Shaping a minibinder against a DUF6457 protein

The target was a DUF6457 domain-containing protein from Actinomycetaceae. Its site was a mostly helical surface, with nonpolar side chains interspersed with charged ones, and the binder was an 88-residue protein of four helices. All structures and binding outcomes here came from computation, not measurement.

Target sequence: MEHRDDPQKMEQMREWLTRAAQTIEVDKDVALDLEPDLLKLAQMTAHHTSRPGTPLTAFLVGLATGQVGGDNDAMVATARAKIASLIADIEQNFVEDSK

Starting binder: SEKDRQMLIVVLEAMIYIVKGMKNGESTEKVVQEGSKYVYKELKDKGGRAFMTGFLAFLVVLLRTMNTKELEQDLIDVLEKHLKEAKS

Structure prediction before any mutation:
Amino acid sequence: MEHRDDPQKMEQMREWLTRAAQTIEVDKDVALDLEPDLLKLAQMTAHHTSRPGTPLTAFLVGLATGQVGGDNDAMVATARAKIASLIADIEQNFVEDSK
Amino acid sequence: SEKDRQMLIVVLEAMIYIVKGMKNGESTEKVVQEGSKYVYKELKDKGGRAFMTGFLAFLVVLLRTMNTKELEQDLIDVLEKHLKEAKS
Repeated sequence: MEHRDDPQKMEQMREWLTRAAQTIEVDKDVALDLEPDLLKLAQMTAHHTSRPGTPLTAFLVGLATGQVGGDNDAMVATARAKIASLIADIEQNFVEDSK
Repeated sequence: SEKDRQMLIVVLEAMIYIVKGMKNGESTEKVVQEGSKYVYKELKDKGGRAFMTGFLAFLVVLLRTMNTKELEQDLIDVLEKHLKEAKS
């Protein structure tokens, strides 16, 4: 039950992420806006590849996003595109052609 | 590049520090903050913004998905393997 107390855990996690972002001088909104997309990618990666490596997949997406750069909106858009492409690749590789 | 390799080492060391702290029952807030300070200190003068963006994305998934000691240990093992490769 406590691992499903989503609102309190979400606020606590967001507070920790906000402080981490401030410390490294990166805008927290990039990471927080991407949270749903990163979690969906993590679920797909864990389901079809390696669960212990799922935070590293997020790191690589964030690194690649930061290398392209731009303002926060551009980085969020870039990251969403990369995440969507990775999810589609995962789904394609694990969908058998039955139709 | 050698600069990218050194930045990767810094991020992996911070990641391991954080996950080990979580597994050992240390305050998640504290270990996340301390790991973040280490990353900033080491990367701020190397143009490490992309690595720091990746580090923040790592934290998002870490905090939402690594919620058992078994998962935390498995992640530590993966991170240590990559750290060893980066140093070799």

Below, target residues are always labelled as such, and all others belong to the binder. Each design was made from and compared with the working design, initially the starting binder. Mutations were carried forward only when predicted binding improved.

Design 1 combined Q33->N, L63->I and H82->F. Q33 had hydrogen-bonded to target T23, L63 had touched target M13, W16 and L17, and H82 had met target L56. With these mutations, predicted affinity decreased. I63 and F82 kept their partners and N33 lost the hydrogen bond, but the contacts did not single out a cause.

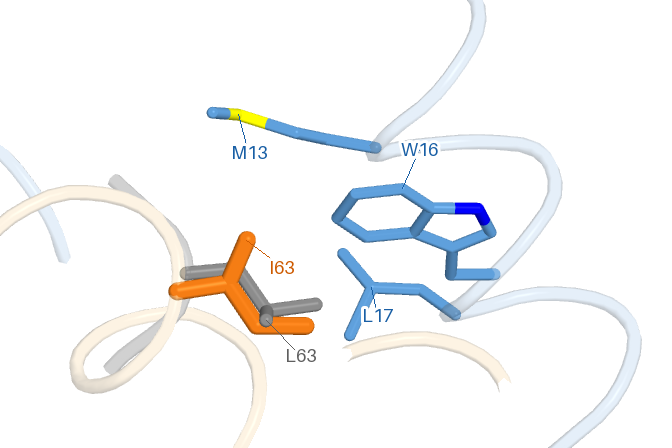
L63->I, with the old side chain gray, the new one orange, and target M13, W16 and L17 blue. In every panel, a dashed line is a polar contact in that particular model; only those that persist from model to model count as bonds in the text.

Design 2 made L59->V, R64->D and L75->F. L59 had grazed target L17 and A20, R64 had formed a salt bridge with target E35 beside target M10 and L39, and L75 had rested on target P55. Scoring suggested poorer binding. D64 kept only target L39, and placing an acid near the former salt-bridge partner probably turned attraction into repulsion.

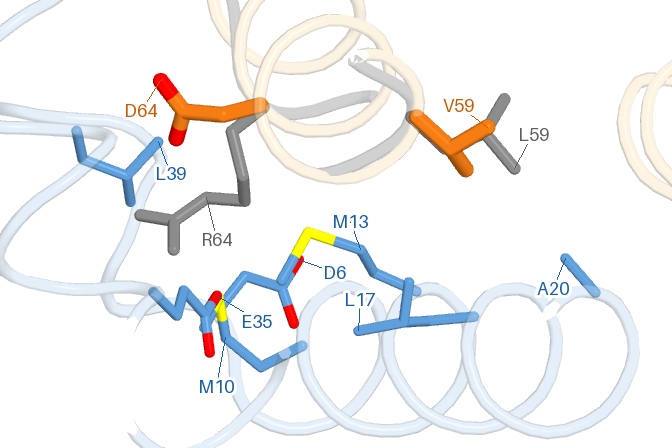
R64->D and L59->V with target M10, L17, A20, E35 and L39.

Design 3 introduced Q33->Y, F58->Y and V78->A. Q33 had bonded to target T23, F58 had covered target P55 and F59, and V78 had brushed target P52 and L56. Once these were introduced, binding was expected to stay about the same. Y58 preserved the ring's contacts and Y33 moved onto target R19, suggesting that the hydrogen bond was replaceable.

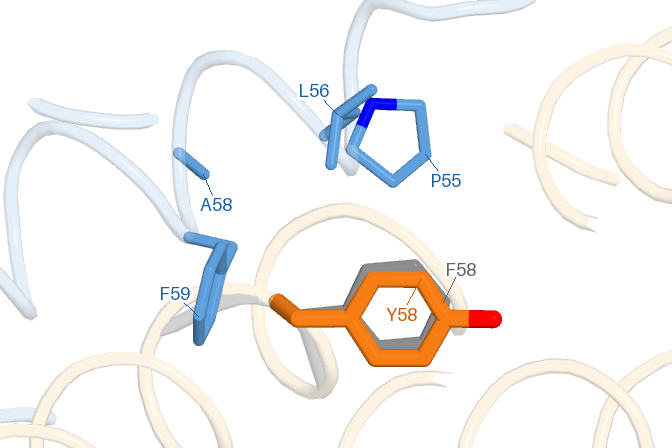
F58->Y beside target P55 and F59.

Design 4 carried F51->L, V61->E and L79->E. F51 had touched target F59 and L63, V61 had nestled among target L38, T54, P55 and A58, and L79 had skimmed target L56. The variant was predicted to bind worse. E61 retained only target P55, and R64 lost its salt bridge. A charge was probably ill suited to valine's largely nonpolar pocket.

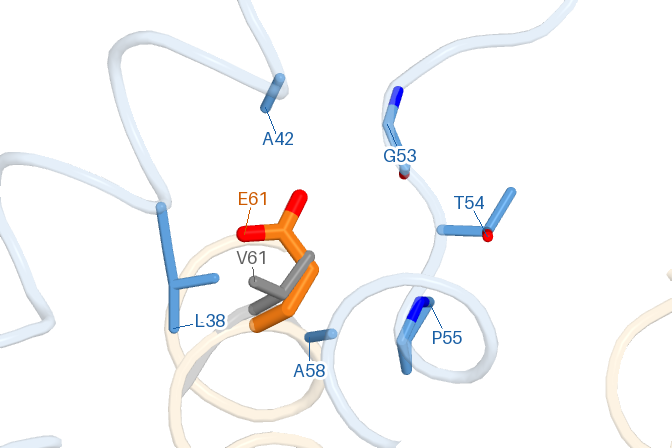
V61->E among target L38, T54, P55 and A58.

Design 5 combined G54->D, F58->Y and R64->Q. G54 had lain just within reach of target A58, F59, G62 and L63, F58 on target P55 and F59, and R64 against target E35. Predicted binding suffered greatly, and no reliable complex emerged. Since Y58 had been tolerated earlier, suspicion fell on the removal of arginine's charge and on an aspartate crowded into glycine's space.

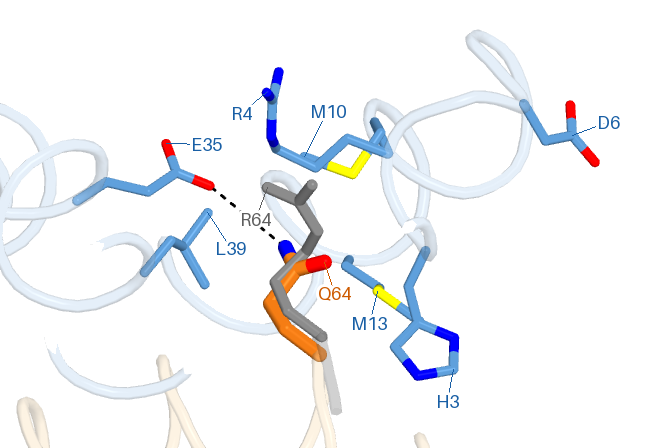
R64->Q with target M10, E35 and L39.

Design 6 made A50->V, M66->E and D74->E. A50 had touched target G66 and Q67, the loop residue M66 target P55, and D74 target P52. After these changes, computed affinity fell. V50 additionally reached target L63, while E66 exchanged its proline contact for a backbone hydrogen bond with target R51. Lost nonpolar packing may have outweighed the gains.

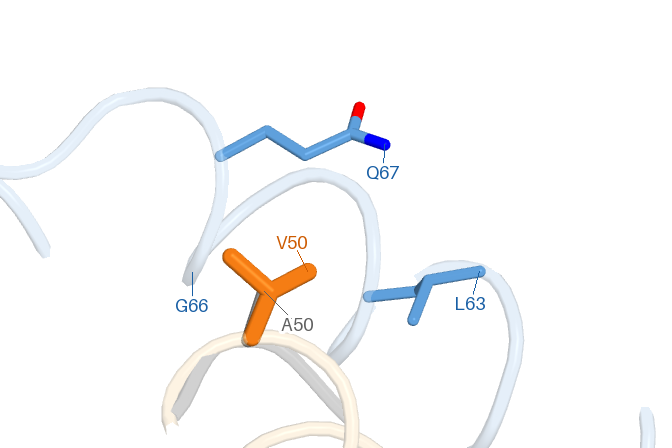
A50->V beside target L63, G66 and Q67.

Design 7 introduced F51->L, F58->L and L59->Q. Both phenylalanines had pressed against target F59, while L59 had only grazed target L17 and A20. The calculation suggested much poorer binding. Positions 51 and 15 lost target F59, A57 lost target A58, and V61 lost target L38. Removing two rings while adding a polar group probably loosened the packing around helix 3.

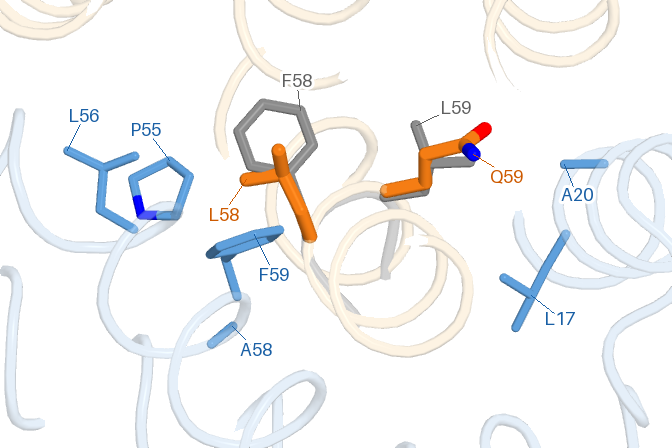
F58->L and L59->Q with target L17, A20, P55 and F59.

Design 8 carried L8->F, V32->A and A50->I. L8 had met target F59, V32 had brushed target W16 and A20, and A50 had faced target G66 and Q67. With these in place, binding was expected to weaken. F8 kept its partner, A32 lost contact, and I50 added target L63. As in design 6, a branched residue may have fitted poorly at position 50, though neither design isolated it.

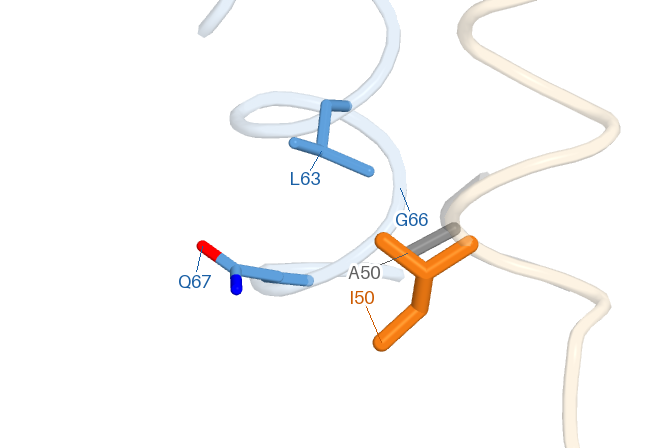
A50->I beside target L63, G66 and Q67.

Design 9 combined L56->M, A57->V and F58->L in helix 3. L56 had touched target A21, V26 and A31, A57 target A58, and F58 target P55 and F59. The variant bound about equally in the model. M56 spread toward target L17, A20 and I24, and V57 added target L38 and G62, but M15 lost target F59. This stretch apparently accepted modest nonpolar exchanges.

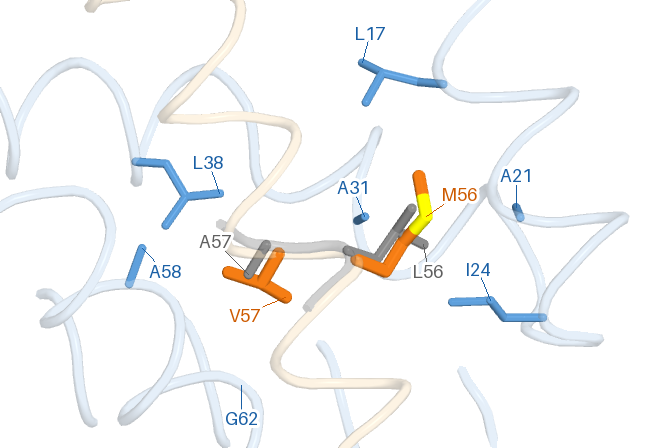
L56->M and A57->V with target L17, A21, I24, L38 and A58.

Design 10 made L12->M, V39->I and L63->Y. L12 and V39 had lightly touched target L56 and I24, respectively, and L63 had lain against target M13, W16 and L17. Predicted binding was essentially unaffected. Y63 traded target L17 for target K9, suggesting room for a ring there.

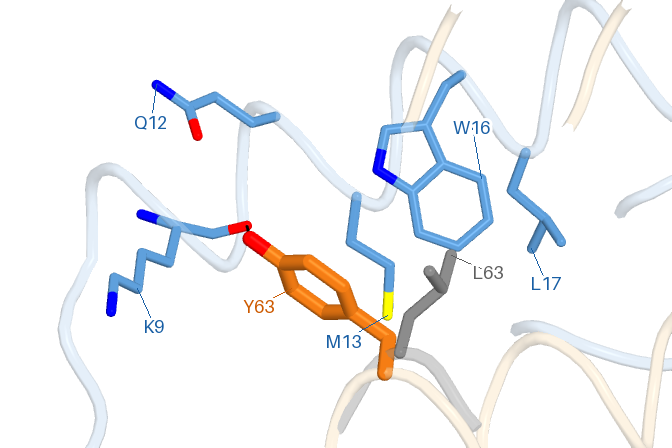
L63->Y with target K9, M13, W16 and L17.

Design 11 introduced V11->A, Y40->W and L62->W. V11 had met target F59, Y40 had lain along target T23 to E25 and hydrogen-bonded to the glutamate, and L62 had skimmed target P55. Following these mutations, predicted affinity hardly moved. W40 lost the hydrogen bond, while W62 settled on target P55, so losses and gains may have cancelled.

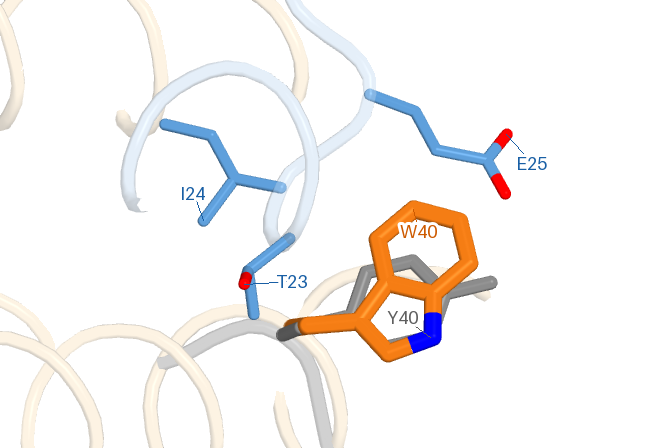
Y40->W beside target T23, I24 and E25.

Design 12 carried E29->D, L63->Y and L75->D. E29 had touched target W16 and paired with target R19, L63 had also met target W16, and L75 had rested on target P55. Scoring pointed to poorer binding. D29 kept only its salt bridge, positions 75 and 66 lost target P55, and R64 lost target E35. With Y63 tolerated earlier, the aspartates were the likelier causes, especially the one replacing leucine.

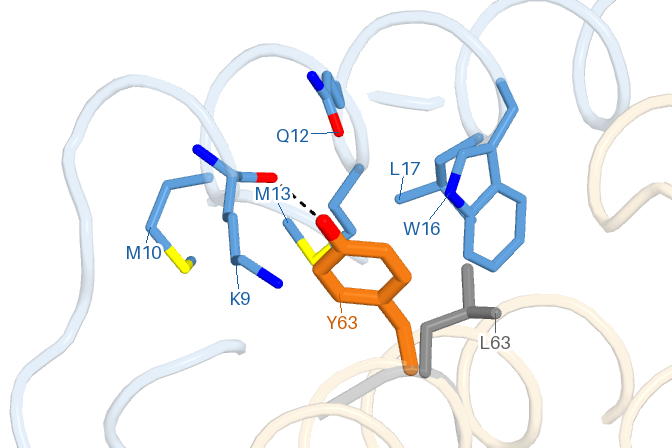
L63->Y with target K9, M13 and W16.

Design 13 combined S36->F, A50->Y and R64->I. S36 had sat against target A20 and T23, A50 against target G66 and Q67, and R64 against target E35. On their introduction, modelled binding weakened sharply. I64 could form no salt bridge, and as F36 reached target W16, T28 and E29 lost it. The bulky ring may have displaced helix 2, compounding the lost charge.

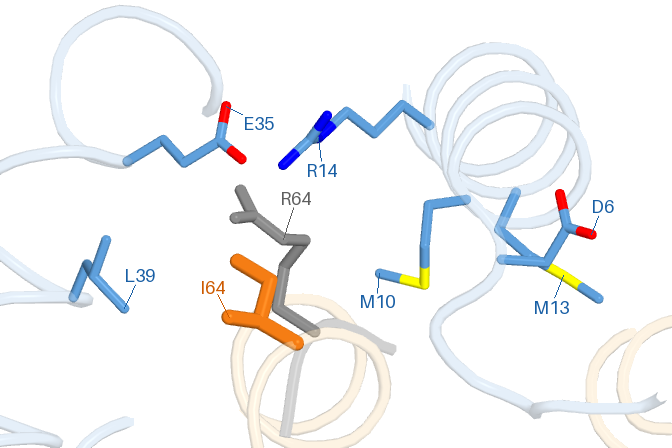
R64->I with target M10, E35 and L39.

Design 14 made A57->I, F58->D and L59->F. A57 had touched target A58, F58 had covered target P55 and F59, and L59 had grazed target L17 and A20. This variant was predicted to bind far worse. It could not be placed with confidence, leaving no contacts to inspect, but aspartate facing a nonpolar patch was a plausible cause.

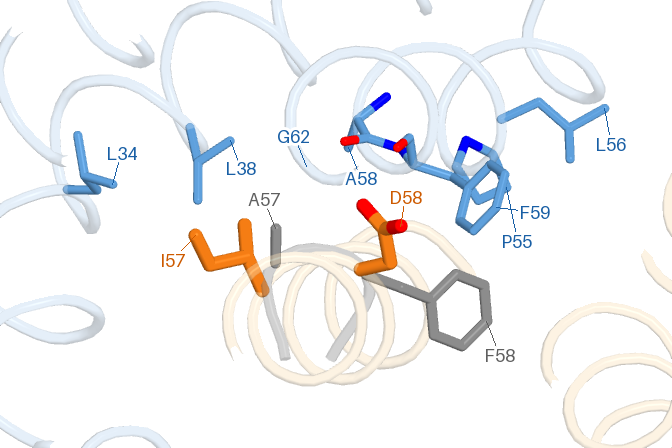
F58->D and A57->I with target L38, P55, A58 and F59.

Design 15 introduced F51->I, V60->K and R64->K. F51 had met target F59 and L63, V60 had sat among target L17, A31, E35 and L38, and R64 had paired with target E35. Computed binding suffered severely. K60 took over the salt bridge but gave up valine's packing, I51 lost target F59, and E29 lost target W16 and R19. A new ion pair apparently could not repay those losses.

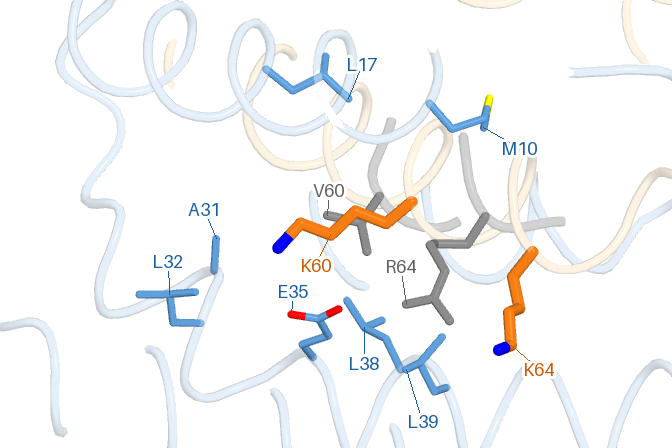
R64->K and V60->K with target L17, A31, E35, L38 and L39.

Design 16 carried Q33->S, A50->F and T53->W. Q33 had bonded to target T23, A50 had faced target G66 and Q67, and T53 had lain over target G62 and G66. With these changes, expected affinity decreased. S33 lost contact, F50 added target L63, and W53 reached target V26, V30 and M75. The large rings may have been too bulky where the helix passed close to the target's glycines.

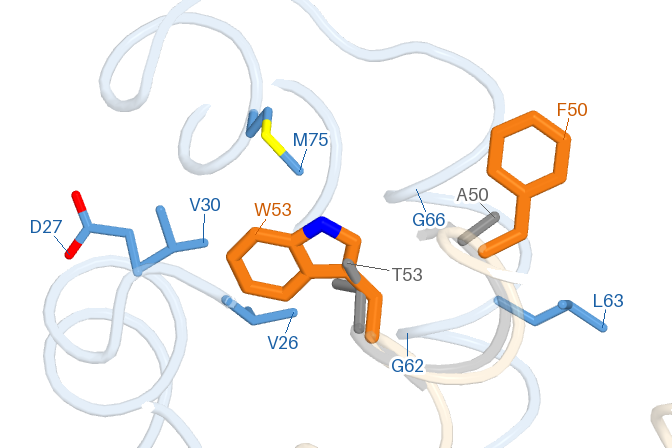
T53->W and A50->F with target V26, V30, L63, G66 and M75.

Design 17 combined L8->W, F51->Y and V78->F. L8 and F51 had both touched target F59, and V78 had brushed target P52 and L56. Scoring suggested better binding, and this became the working design. W8 spanned target L56 and F59, Y51 kept its partners, and F78 lay against target P52, G53 and L56. Larger rings probably filled space around target L56, although no mutation was tested alone.

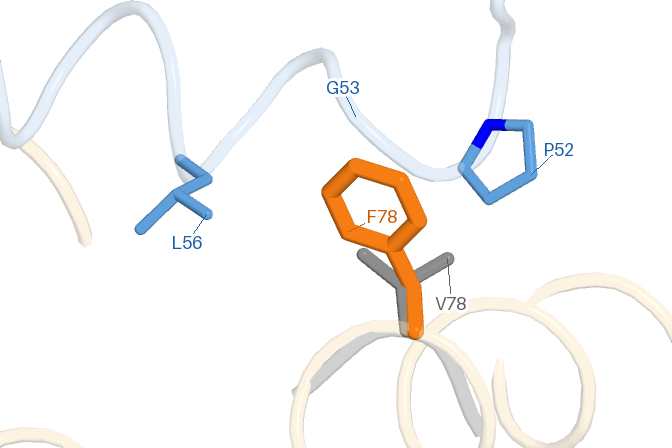
V78->F beside target P52, G53 and L56.

Design 18 made T53->I, M66->F and L71->D. In the working design, T53 had touched target G62, M66 target P55, and L71 target R51. Once these were added, predicted binding improved, and all three were carried forward. I53 added target V26 and M75, F66 covered target R51, P52 and P55, and D71 formed a salt bridge with target R51, which also gained a backbone hydrogen bond with T65. Broader packing and complementary charge may both have helped.

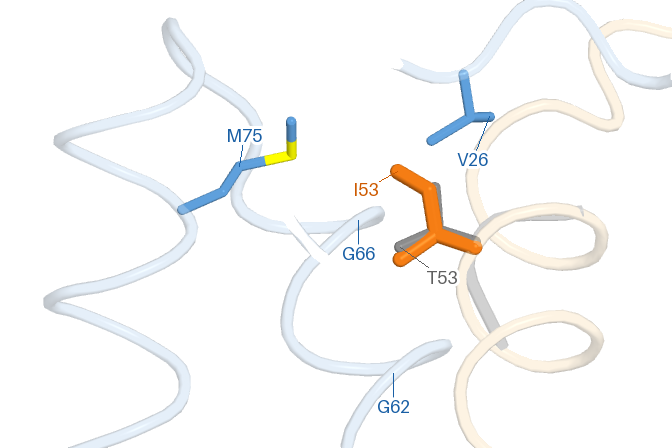
T53->I with target V26, G62 and M75.

Design 19 introduced F55->N, D71->K and D74->L. F55 and D74 had lightly touched target F59 and P52, respectively, and D71 had paired with target R51. The variant was expected to bind far worse, and no dependable complex was obtained. Lysine probably repelled the arginine, and losing F55 may have unsettled the binder's own fold.

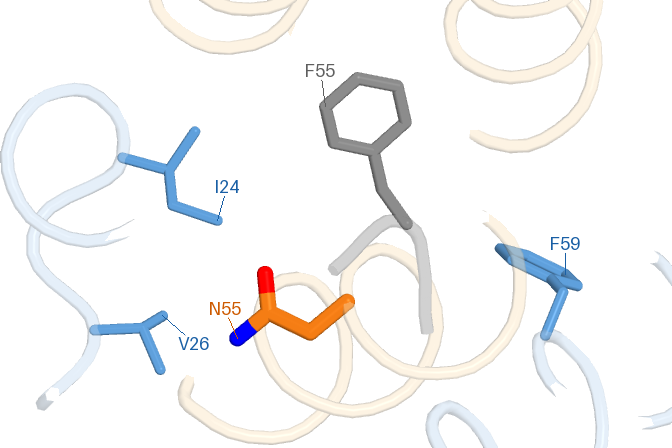
F55->N, laid onto the working design's pose, with target I24, V26 and F59.

The best overall was design 18, which carried L8->W, F51->Y, T53->I, M66->F, L71->D and V78->F. It had a confidently modelled interface and was predicted to bind far better than the starting binder.

Final binder: SEKDRQMWIVVLEAMIYIVKGMKNGESTEKVVQEGSKYVYKELKDKGGRAYMIGFLAFLVVLLRTFNTKEDEQDLIDFLEKHLKEAKS

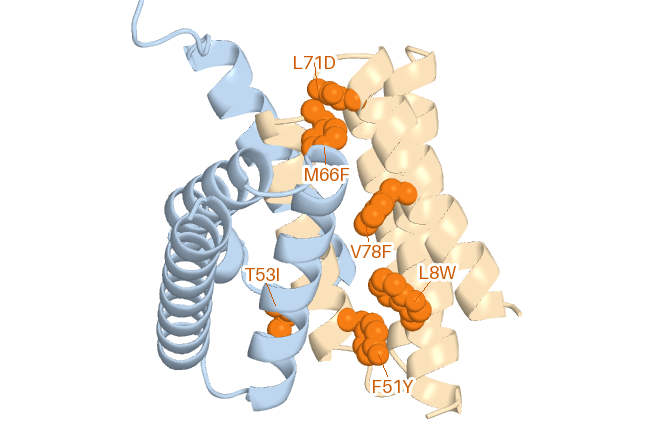
The final complex, with the target pale blue, the binder pale orange, and side chains that differ from the start as orange spheres.

Taken together, the predictions favored a largely nonpolar face on helix 3, with compact residues at 57, 60 and 61, aliphatic ones at 53 and 56, a ring at 51, and leucine or a ring at 58 and 63. Around it, they favored aromatics at 8, 66 and 78 covering the stretch from target R51 to F59, and matched charges: R64 with target E35, D71 with target R51, and E29 with target R19. Because mutations came in groups, these preferences remained inferences.

The predictions disfavored designs with charges at 54, 58, 60, 61 or 75, any tested replacement of R64, larger residues at 36 or 50, or a positive charge facing target R51. Extra contacts alone did not ensure better predicted binding, which came when they were added with the central packing and salt bridges intact.